Mutating a helical minibinder against RNA 2',3'-cyclic phosphodiesterase

A valine near the end of a helix, flanked by small alanines, formed a hydrophobic knob on the target, an RNA 2',3'-cyclic phosphodiesterase from Pseudomonadota. A 91-residue minibinder was modelled against this site. All structures, and every rise or fall in binding, came from computation, and none was checked by experiment.

Target sequence: MTPVTTPLPATPTQRLFFALWPPAELSRELHRLAGNALRGGAGRRVAPENIHLTLAFLGSVNASFRECAEQAATAIRATSFTLMLEQMGYWPKPGILWAGPNQTPSLLIQLVQELNAGLVACGYDAEKRPYAAHLTLARKTHLHNAVASMEPRAWEINRFHLVRSHTHAGGARYEILRSWPLNSPAA

Starting binder sequence: GKDLLSDAEKEKYLAEVKKLFDAFRKKFEKKNGPSKELSDQLDRFEKALSFFLKHNKISKKQLEKQRKAIERALAEMEEFFAAVMKARKAA

In silico complex, binder last:
């Protein structure tokens, strides 16, 4: 009996990103606000459990890169902060309804910069566009009216996450792989 | 691969990056004044790079991409910290 040889599988990859994840109550409120905003048009709301703020998108990466990225994240000594969600906006070309701060807090900018530096050390080719802190609330959005204002919402940022994306036709599913605490400002 | 850096080549590259970071910091401080936060961030960046090079194989092509990404990261740090220093002086 002659054995059949099968090629070894390619090195597995995972679609990964770093993110902040709102508490469930805030996510449900943002989901509701998105529903109100979409009343004048079309769009698909992001499910409450999927609402997040991306810090860095890694794309499809292998285990060696993931290990380096986790070491970079572990080395971060950024301080916890409050992110004030103060505006809703709409980007017509990508069809994105979003929420975000009026001004990105300096501690969030530093977290993103420090994370990007560690990832660059891993061979990551950092995004060339300026960082725009936002939470996507709906996609494929066509709004007929101006986006309504929102009352400010405080979001206490005490940790960040490495997340795996499972993207399928019609949606995405997310899996938090690891979390890192941020340091207390009082310490 | 045949283009992988030797340990000696990695050490030489790390020394070049350290010189780049030192030159960047001195130029920034001459223009804007000293910043402990910038210096601390550069120190952490250097430590992360040293750790990566010690624990990973890297090709000459990957090295070129990394060097360009480092230069972009420094430009972003300059823009951010220059704005912070300007705001401190205006206060």
């Amino acid at each position: 009996m002659t054995p059949v040889t099968t090629p070894l599988p390619a090195t597995p990859t995972q679609r990964l990103f770093f993110a902040l994840w709102p508490p469930a109550e805030l996510s449900r409120e943002l989901h509701r606000l998105a529903g109100n905003a979409l009343r004048g048009g079309a769009g698909r709301r992001v499910a409450p459990e999927n609402i997040h703020l991306t810090l860095a998108f890694l794309g499809s990466v292998n285990a060696s890169f993931r290990e380096c990225a986790e070491q970079a994240a572990t080395a971060i000594r950024a301080t916890s902060f409050t992110l004030m969600l103060e505006q809703m906006g709409y980007w017509p070309k990508p069809g994105i309804l979003w929420a975000g701060p009026n001004q990105t807090p300096s501690l969030l900018i530093q977290l993103v910069q420090e994370l990007n530096a560690g990832l660059v050390a891993c061979g990551y080719d950092a995004e060339k566009r300026p960082y725009a802190a936002h939470l996507t609330l709906a996609r494929k959005t066509h709004l007929h009216n101006a986006v309504a204002s929102m009352e400010p919402r405080a979001w206490e940022i005490n940790r960040f996450h490495l997340v795996r994306s499972h993207t399928h036709a019609g949606g995405a599913r997310y899996e938090i792989l690891r979390s890192w605490p941020l340091n207390s400002p009082a310490a | 691969g045949k283009d992988l850096l030797s340990d000696a080549e990695k050490e030489k590259y790390l020394a070049e990056v350290k010189k780049l970071f030192d030159a960047f910091r001195k130029k920034f401080e001459k223009k804007n004044g000293p910043s402990k936060e910038l210096s601390d961030q550069l120190d952490r960046f250097e430590k992360a790079l040293s750790f990566f090079l010690k624990h990973n194989k890297i090709s000459k092509k990957q090295l070129e991409k990394q060097r360009k990404a480092i230069e972009r990261a420094l430009a972003e740090m300059e823009e951010f910290f220059a704005a912070v220093m300007k705001a401190r002086k205006a206060a």

The binder's second and third helices lay across that valine, V120, and the neighbouring target residues A117 and A121. Around this patch the target presented polar side chains, including Q71, Q113, E114 and D125. Each round mutated the parent, meaning the best design so far, and was judged against it.

Round 1 combined F51W in the second helix with E76S in the third. F51 had rested against target Q71, and E76 had made a backbone hydrogen bond to target Q113. The pair ranked better and was carried forward. W51 reached target C68 as well and hydrogen-bonded to Q71, while S76 kept the backbone bond. The larger ring and its NH donor plausibly suited this partly polar surface, although the serine may have contributed too.

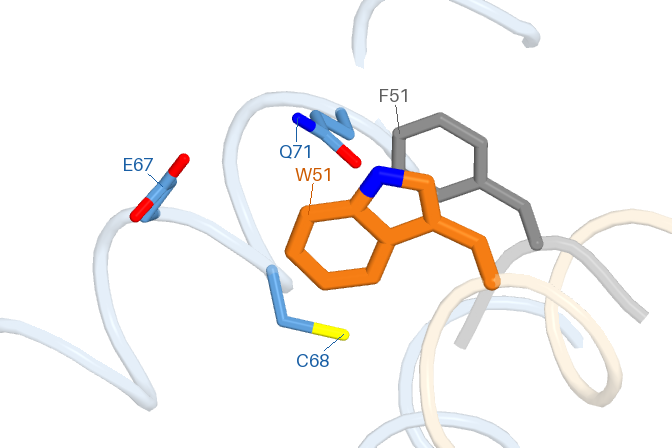
F51W beside target E67, C68 and Q71, with the old side chain in gray, the new one in orange and target residues in blue. Dashes in these pictures mark polar contacts in a single prediction; the discussion ignores those that don't recur across predictions.

Round 2 tested Q66H in the third helix, where the glutamine hydrogen-bonded to the backbone of target V120 and A121. Computed binding went down, and the parent stayed. The histidine bonded only to V120, and binder L49 lost its contact with A121. In this setting, the rigid ring apparently fitted the end of the target helix less well.

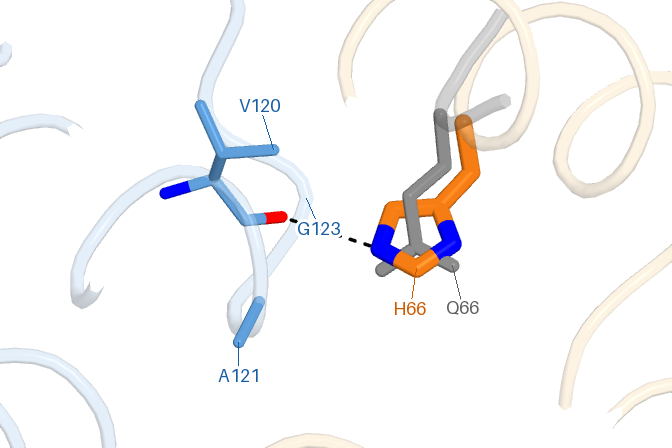
Q66H near target V120, A121 and G123.

In round 3, L49W replaced a leucine lying against target A121, and F81L a third-helix phenylalanine that grazed target Q113. The variant was a far poorer predicted binder and was dropped. It could not be placed reliably on the target. Tryptophan may have been too bulky opposite A121, but its effect was not separated from that of F81L.

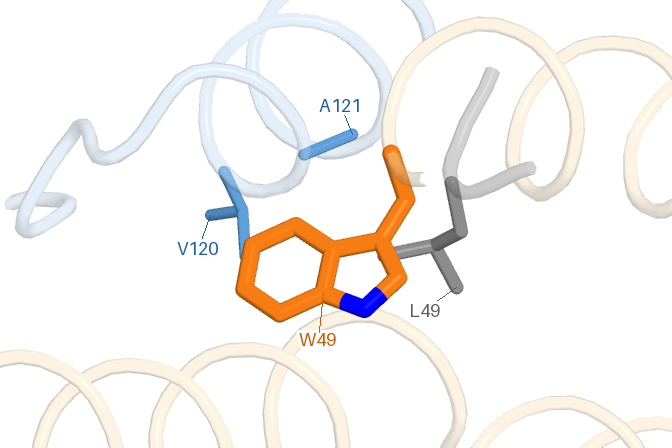
L49W with target V120 and A121.

Round 4 paired Q41R and R44M in the second helix. Q41 had brushed target Q113, E114 and A117, and R44 had formed a salt bridge with E114. The design ranked far worse and was set aside. Its binding arrangement was uncertain, so the new arginine could not be assumed to replace the bridge that methionine was unable to make.

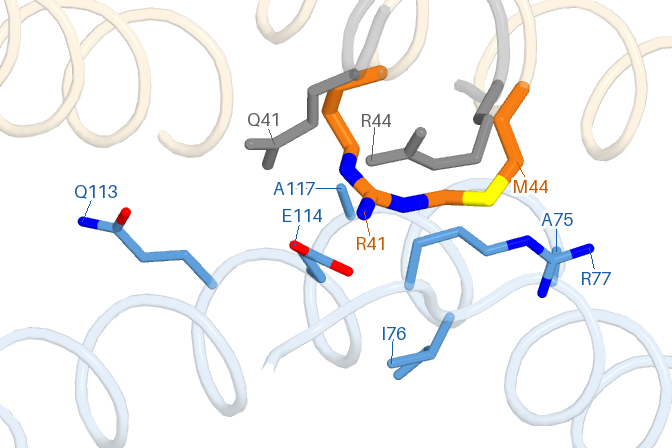
Q41R and R44M with target A75, R77, Q113, E114 and A117.

Round 5 introduced I70F and R72A in the third helix. I70 had only skimmed target V120, whereas R72 had formed a salt bridge with target D125 and lain against the like-charged K128. These mutations were expected to reduce affinity and were not kept. No dependable complex emerged, leaving both the loss of the bridge and crowding by phenylalanine as possible causes.

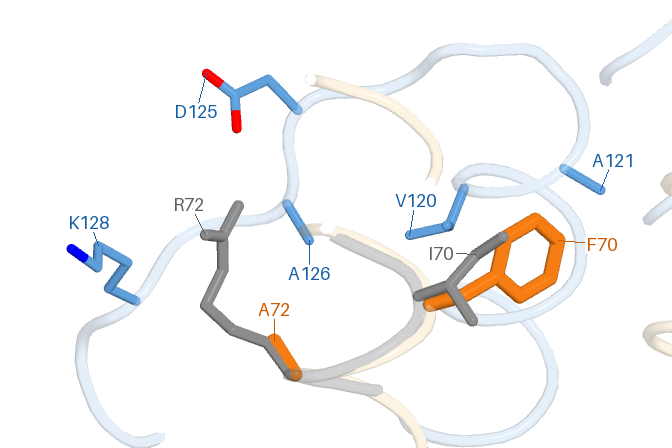
R72A and I70F, overlaid on the earlier design's pose, with target V120, A121, D125 and K128.

Round 6 made the single mutation A73Q, at a third-helix position with no consistent target contact. It was predicted to be beneficial and entered the parent. The glutamine hydrogen-bonded to the backbone of target Q113 and lay along N116 and A117, while binder Q41 settled against target E114. The longer side chain probably spanned a gap that alanine had left open, bringing its amide to a polar partner.

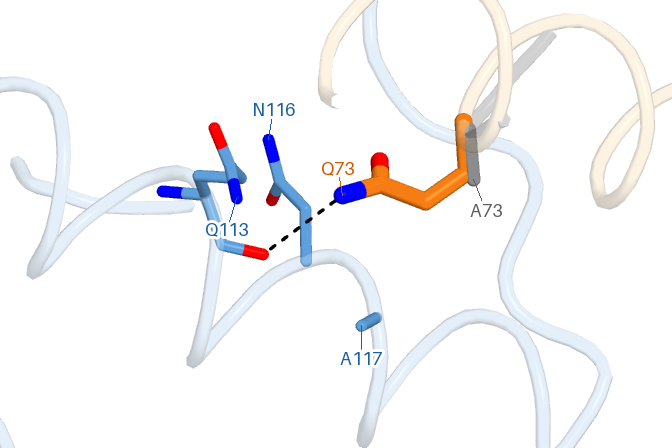
A73Q with target Q113, N116 and A117.

In round 7, F81Y added a hydroxyl to the ring that grazed target Q113. Computed binding went up, and the mutation was retained. The tyrosine touched Q113 and E114 only lightly. A hydroxyl may suit this polar rim, but the contacts did not explain the gain.

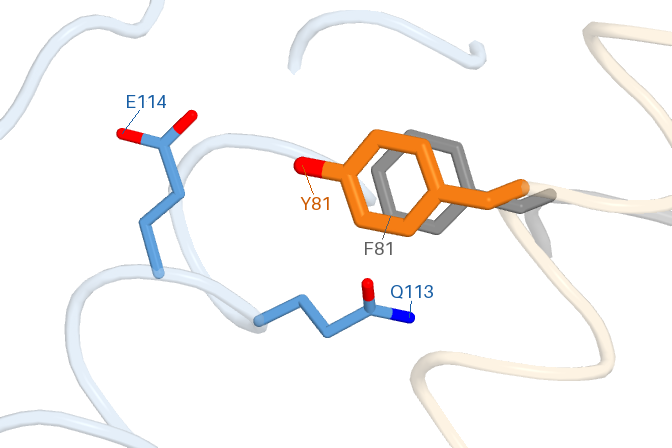
F81Y near target Q113 and E114.

Round 8 combined Q66S, at the glutamine bonded to the backbone of target V120 and A121, with I70W, at the isoleucine skimming V120. The result ranked far below the parent and was discarded. Its position on the target was unresolved. Serine was perhaps too short to reach the backbone, or tryptophan too large to fit beside the valine.

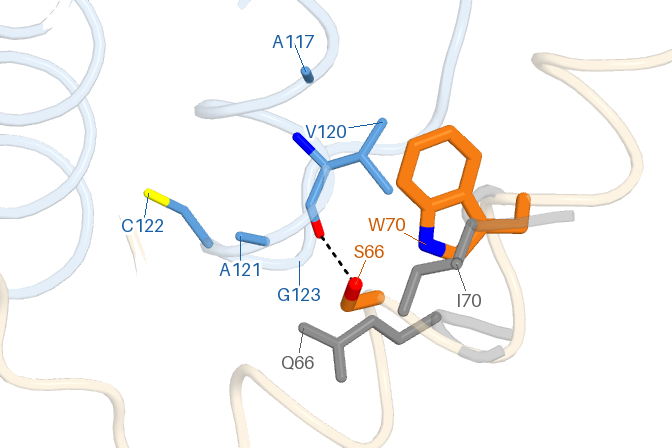
Q66S and I70W with target A117, V120, A121 and G123.

Round 9 tested R44Y alone. In the current parent, the arginine hydrogen-bonded to the backbone of target A75 and lay against both A75 and the like-charged R77. The mutation was predicted to be strongly deleterious and was rejected. Tyrosine contacted target A75, A117 and G118 without that hydrogen bond, and binder Q66 lost its bond to V120. The ring seemingly could not stand in for a long, flexible donor and may have shifted the binder.

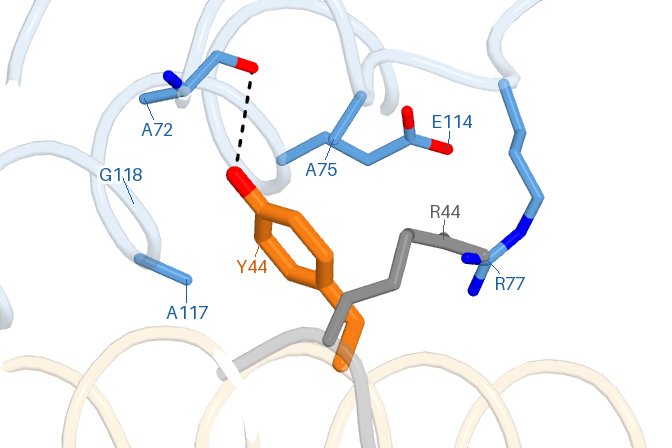
R44Y among target A75, R77, E114, A117 and G118.

Round 10 brought together F45W and Q73M. F45, in the second helix, had covered target A117, V120 and A121, while Q73 had bonded to the Q113 backbone and lain along N116 and A117. Computed binding fell sharply, so the parent stood. W45 touched and hydrogen-bonded to A117 but left V120 and A121, and M73 kept its packing without a hydrogen bond. Either poorer coverage of the hydrophobic patch or loss of the amide could have been responsible.

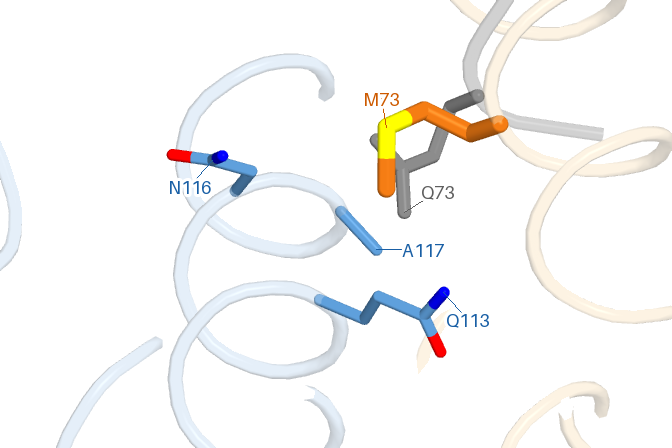
Q73M with target Q113, N116 and A117.

Round 11 again applied F45W to the phenylalanine over the hydrophobic patch, now with Y81N at the tyrosine bordering target Q113 and E114. This variant was a much poorer predicted binder and went no further. No reliable binding geometry was found. The two results together suggested that tryptophan fitted position 45 badly, although it was never tested alone.

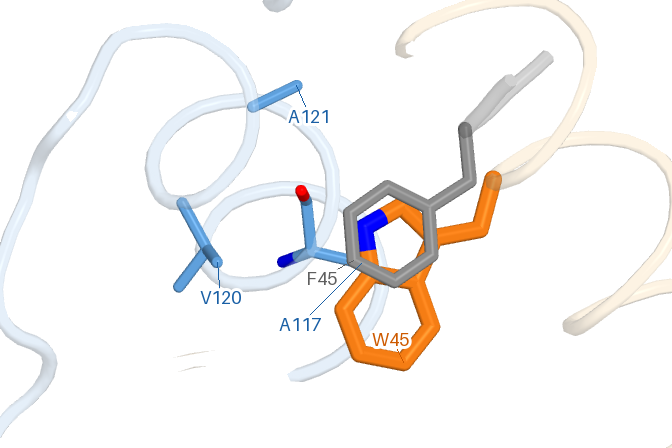
F45W with target A117, V120 and A121.

In round 12, Q66M replaced the amide that bonded to the backbone of target V120 and A121. It was expected to reduce affinity greatly and was not adopted. Methionine merely brushed V120, A121 and G123. Because it resembles glutamine in length but lacks a donor, the result suggested that hydrogen bonding mattered here. Carbonyls at the end of a helix typically lack partners within that helix.

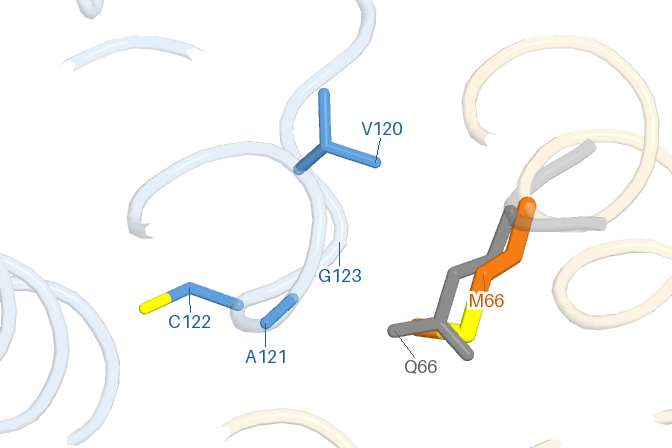
Q66M near target V120, A121, C122 and G123.

Round 13 combined R44E and Q66E, at residues that had bonded to the target backbone at A75 and at V120 and A121, respectively. The design ranked far worse and was abandoned. Its placement was uncertain. Charged glutamate cannot donate a hydrogen bond to a carbonyl, and at position 44 it might also have been repelled by target E114.

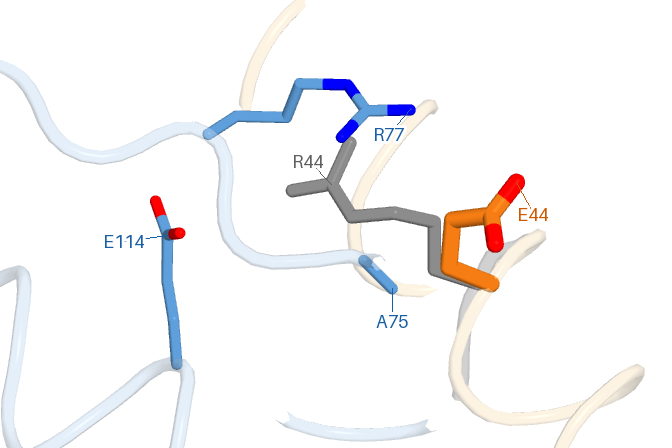
R44E, overlaid on the earlier design's pose, with target A75, R77 and E114.

Round 14 tested S76G. The serine by now held target Q113 through both a backbone and a side-chain hydrogen bond. Computed binding dropped steeply, and serine was kept. Glycine preserved only the backbone bond, and binder R44 moved away from target R77. The missing side-chain bond and glycine's tendency to destabilize helices were both plausible causes.

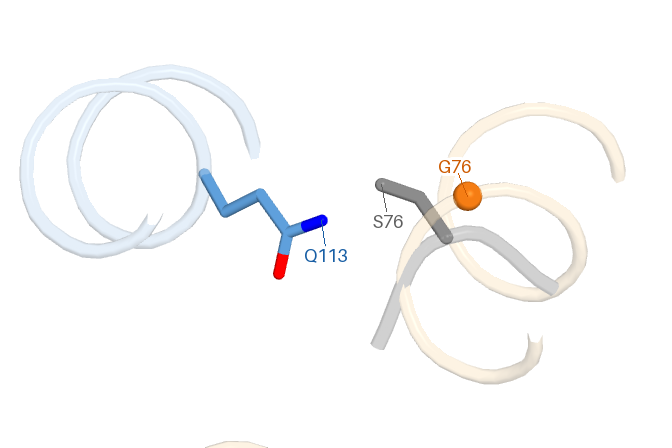
S76G beside target Q113.

Round 15 paired Q41V, at the glutamine resting on target E114, with R88K, at a position late in the third helix with no regular target contact. The variant was a better predicted binder and became the parent. V41 still lay against E114, and K88 made no lasting contact. Binder R44 drew away from the like charge of target R77, but Q66 lost its bond to V120. These shifts gave no clear explanation for the gain.

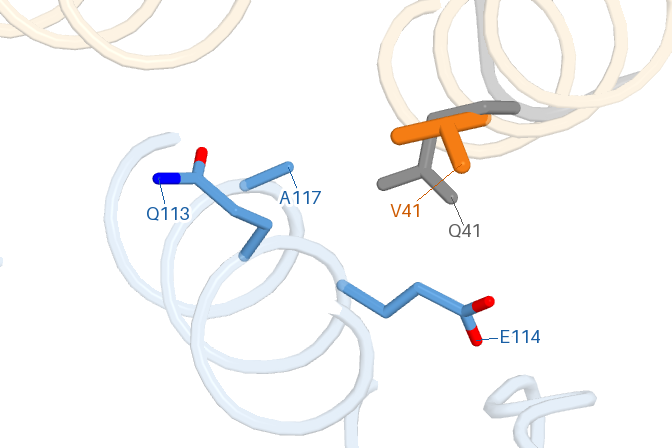
Q41V with target Q113, E114 and A117.

Round 16 combined L49V with Q66H. In this parent, L49 only grazed target A121, and Q66 bonded to the backbone of A121 alone. The pair was expected to enhance affinity and was carried forward. V49 sat against A121, and H66 bonded to the backbone of both V120 and A121, although binder I70 left V120 and R44 again approached target R77. Since Q66H alone had ranked worse in round 2, the smaller valine or the intervening mutations may have allowed the ring to sit better.

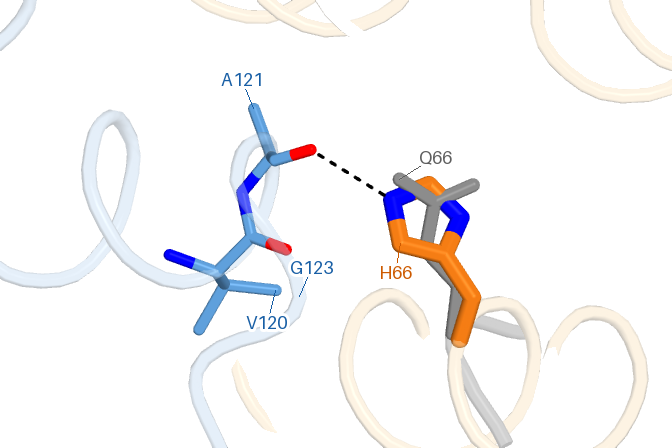
Q66H with target V120, A121 and G123.

Round 17 introduced H66Y, at the histidine bonded to target V120 and A121, and F80L, at a third-helix phenylalanine spanning target S106, I109, Q110 and Q113. The combination was predicted to be highly deleterious and was not kept. Y66 contacted A121 and G123 but bonded only to A121, and L80 no longer reached S106. Binder W51 also lost its packing with target E67 and C68, as did R44 with R77, suggesting that one or both mutations had shifted the binder as a whole.

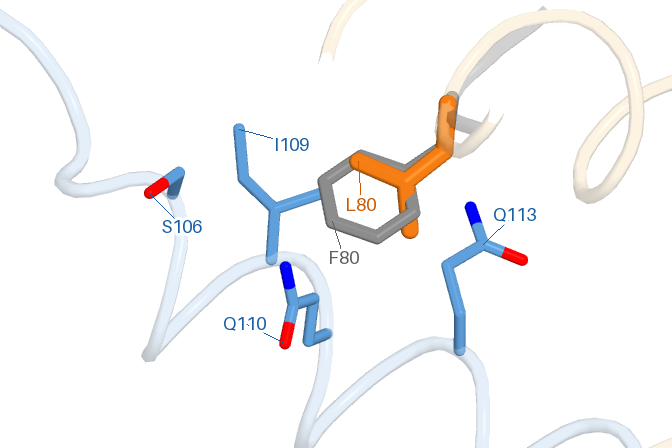
F80L with target S106, I109, Q110 and Q113.

The best design overall came from round 16 and carried Q41V, L49V, F51W, Q66H, A73Q, E76S, F81Y and R88K. It ranked far better than the start, and its interface was predicted with confidence.

Final binder sequence: GKDLLSDAEKEKYLAEVKKLFDAFRKKFEKKNGPSKELSDVLDRFEKAVSWFLKHNKISKKQLEKHRKAIERQLASMEEFYAAVMKAKKAA

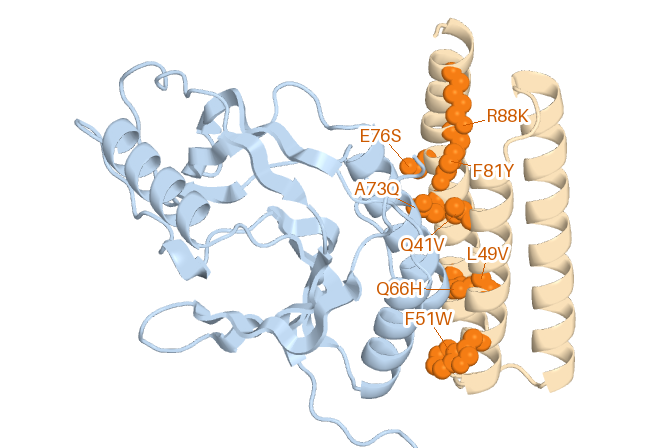
The final complex, with the target in pale blue, the binder in pale orange and side chains that differ from the start as orange spheres.

The predictions favored a closely fitted hydrophobic centre. Binder F45 covered target A117, V120 and A121, with V49 against A121 and the unmutated F52 against A121 and C122. Aromatic rings occupied the flanks: W51 lay on target E67 and C68 and bonded to Q71, while F80 spanned S106, I109, Q110 and Q113. At the rim, tyrosine was preferred to phenylalanine at binder position 81.

Around the centre, the predictions favored hydrogen-bond donors of suitable reach. Binder position 66 called for glutamine or, in the final setting, histidine to meet the backbone of target V120 and A121. Q73 and S76 both engaged target Q113. R44 bonded to the A75 backbone and formed a salt bridge with E114, while R72 paired with D125. The clearest things to avoid, each tested alone, were tyrosine at 44, methionine at 66 and glycine at 76. Larger aromatics at 45, 49, 66 or 70, glutamate at 44 and 66, and the loss of R72 or F80 also accompanied weaker predicted binding, though only in combined mutations.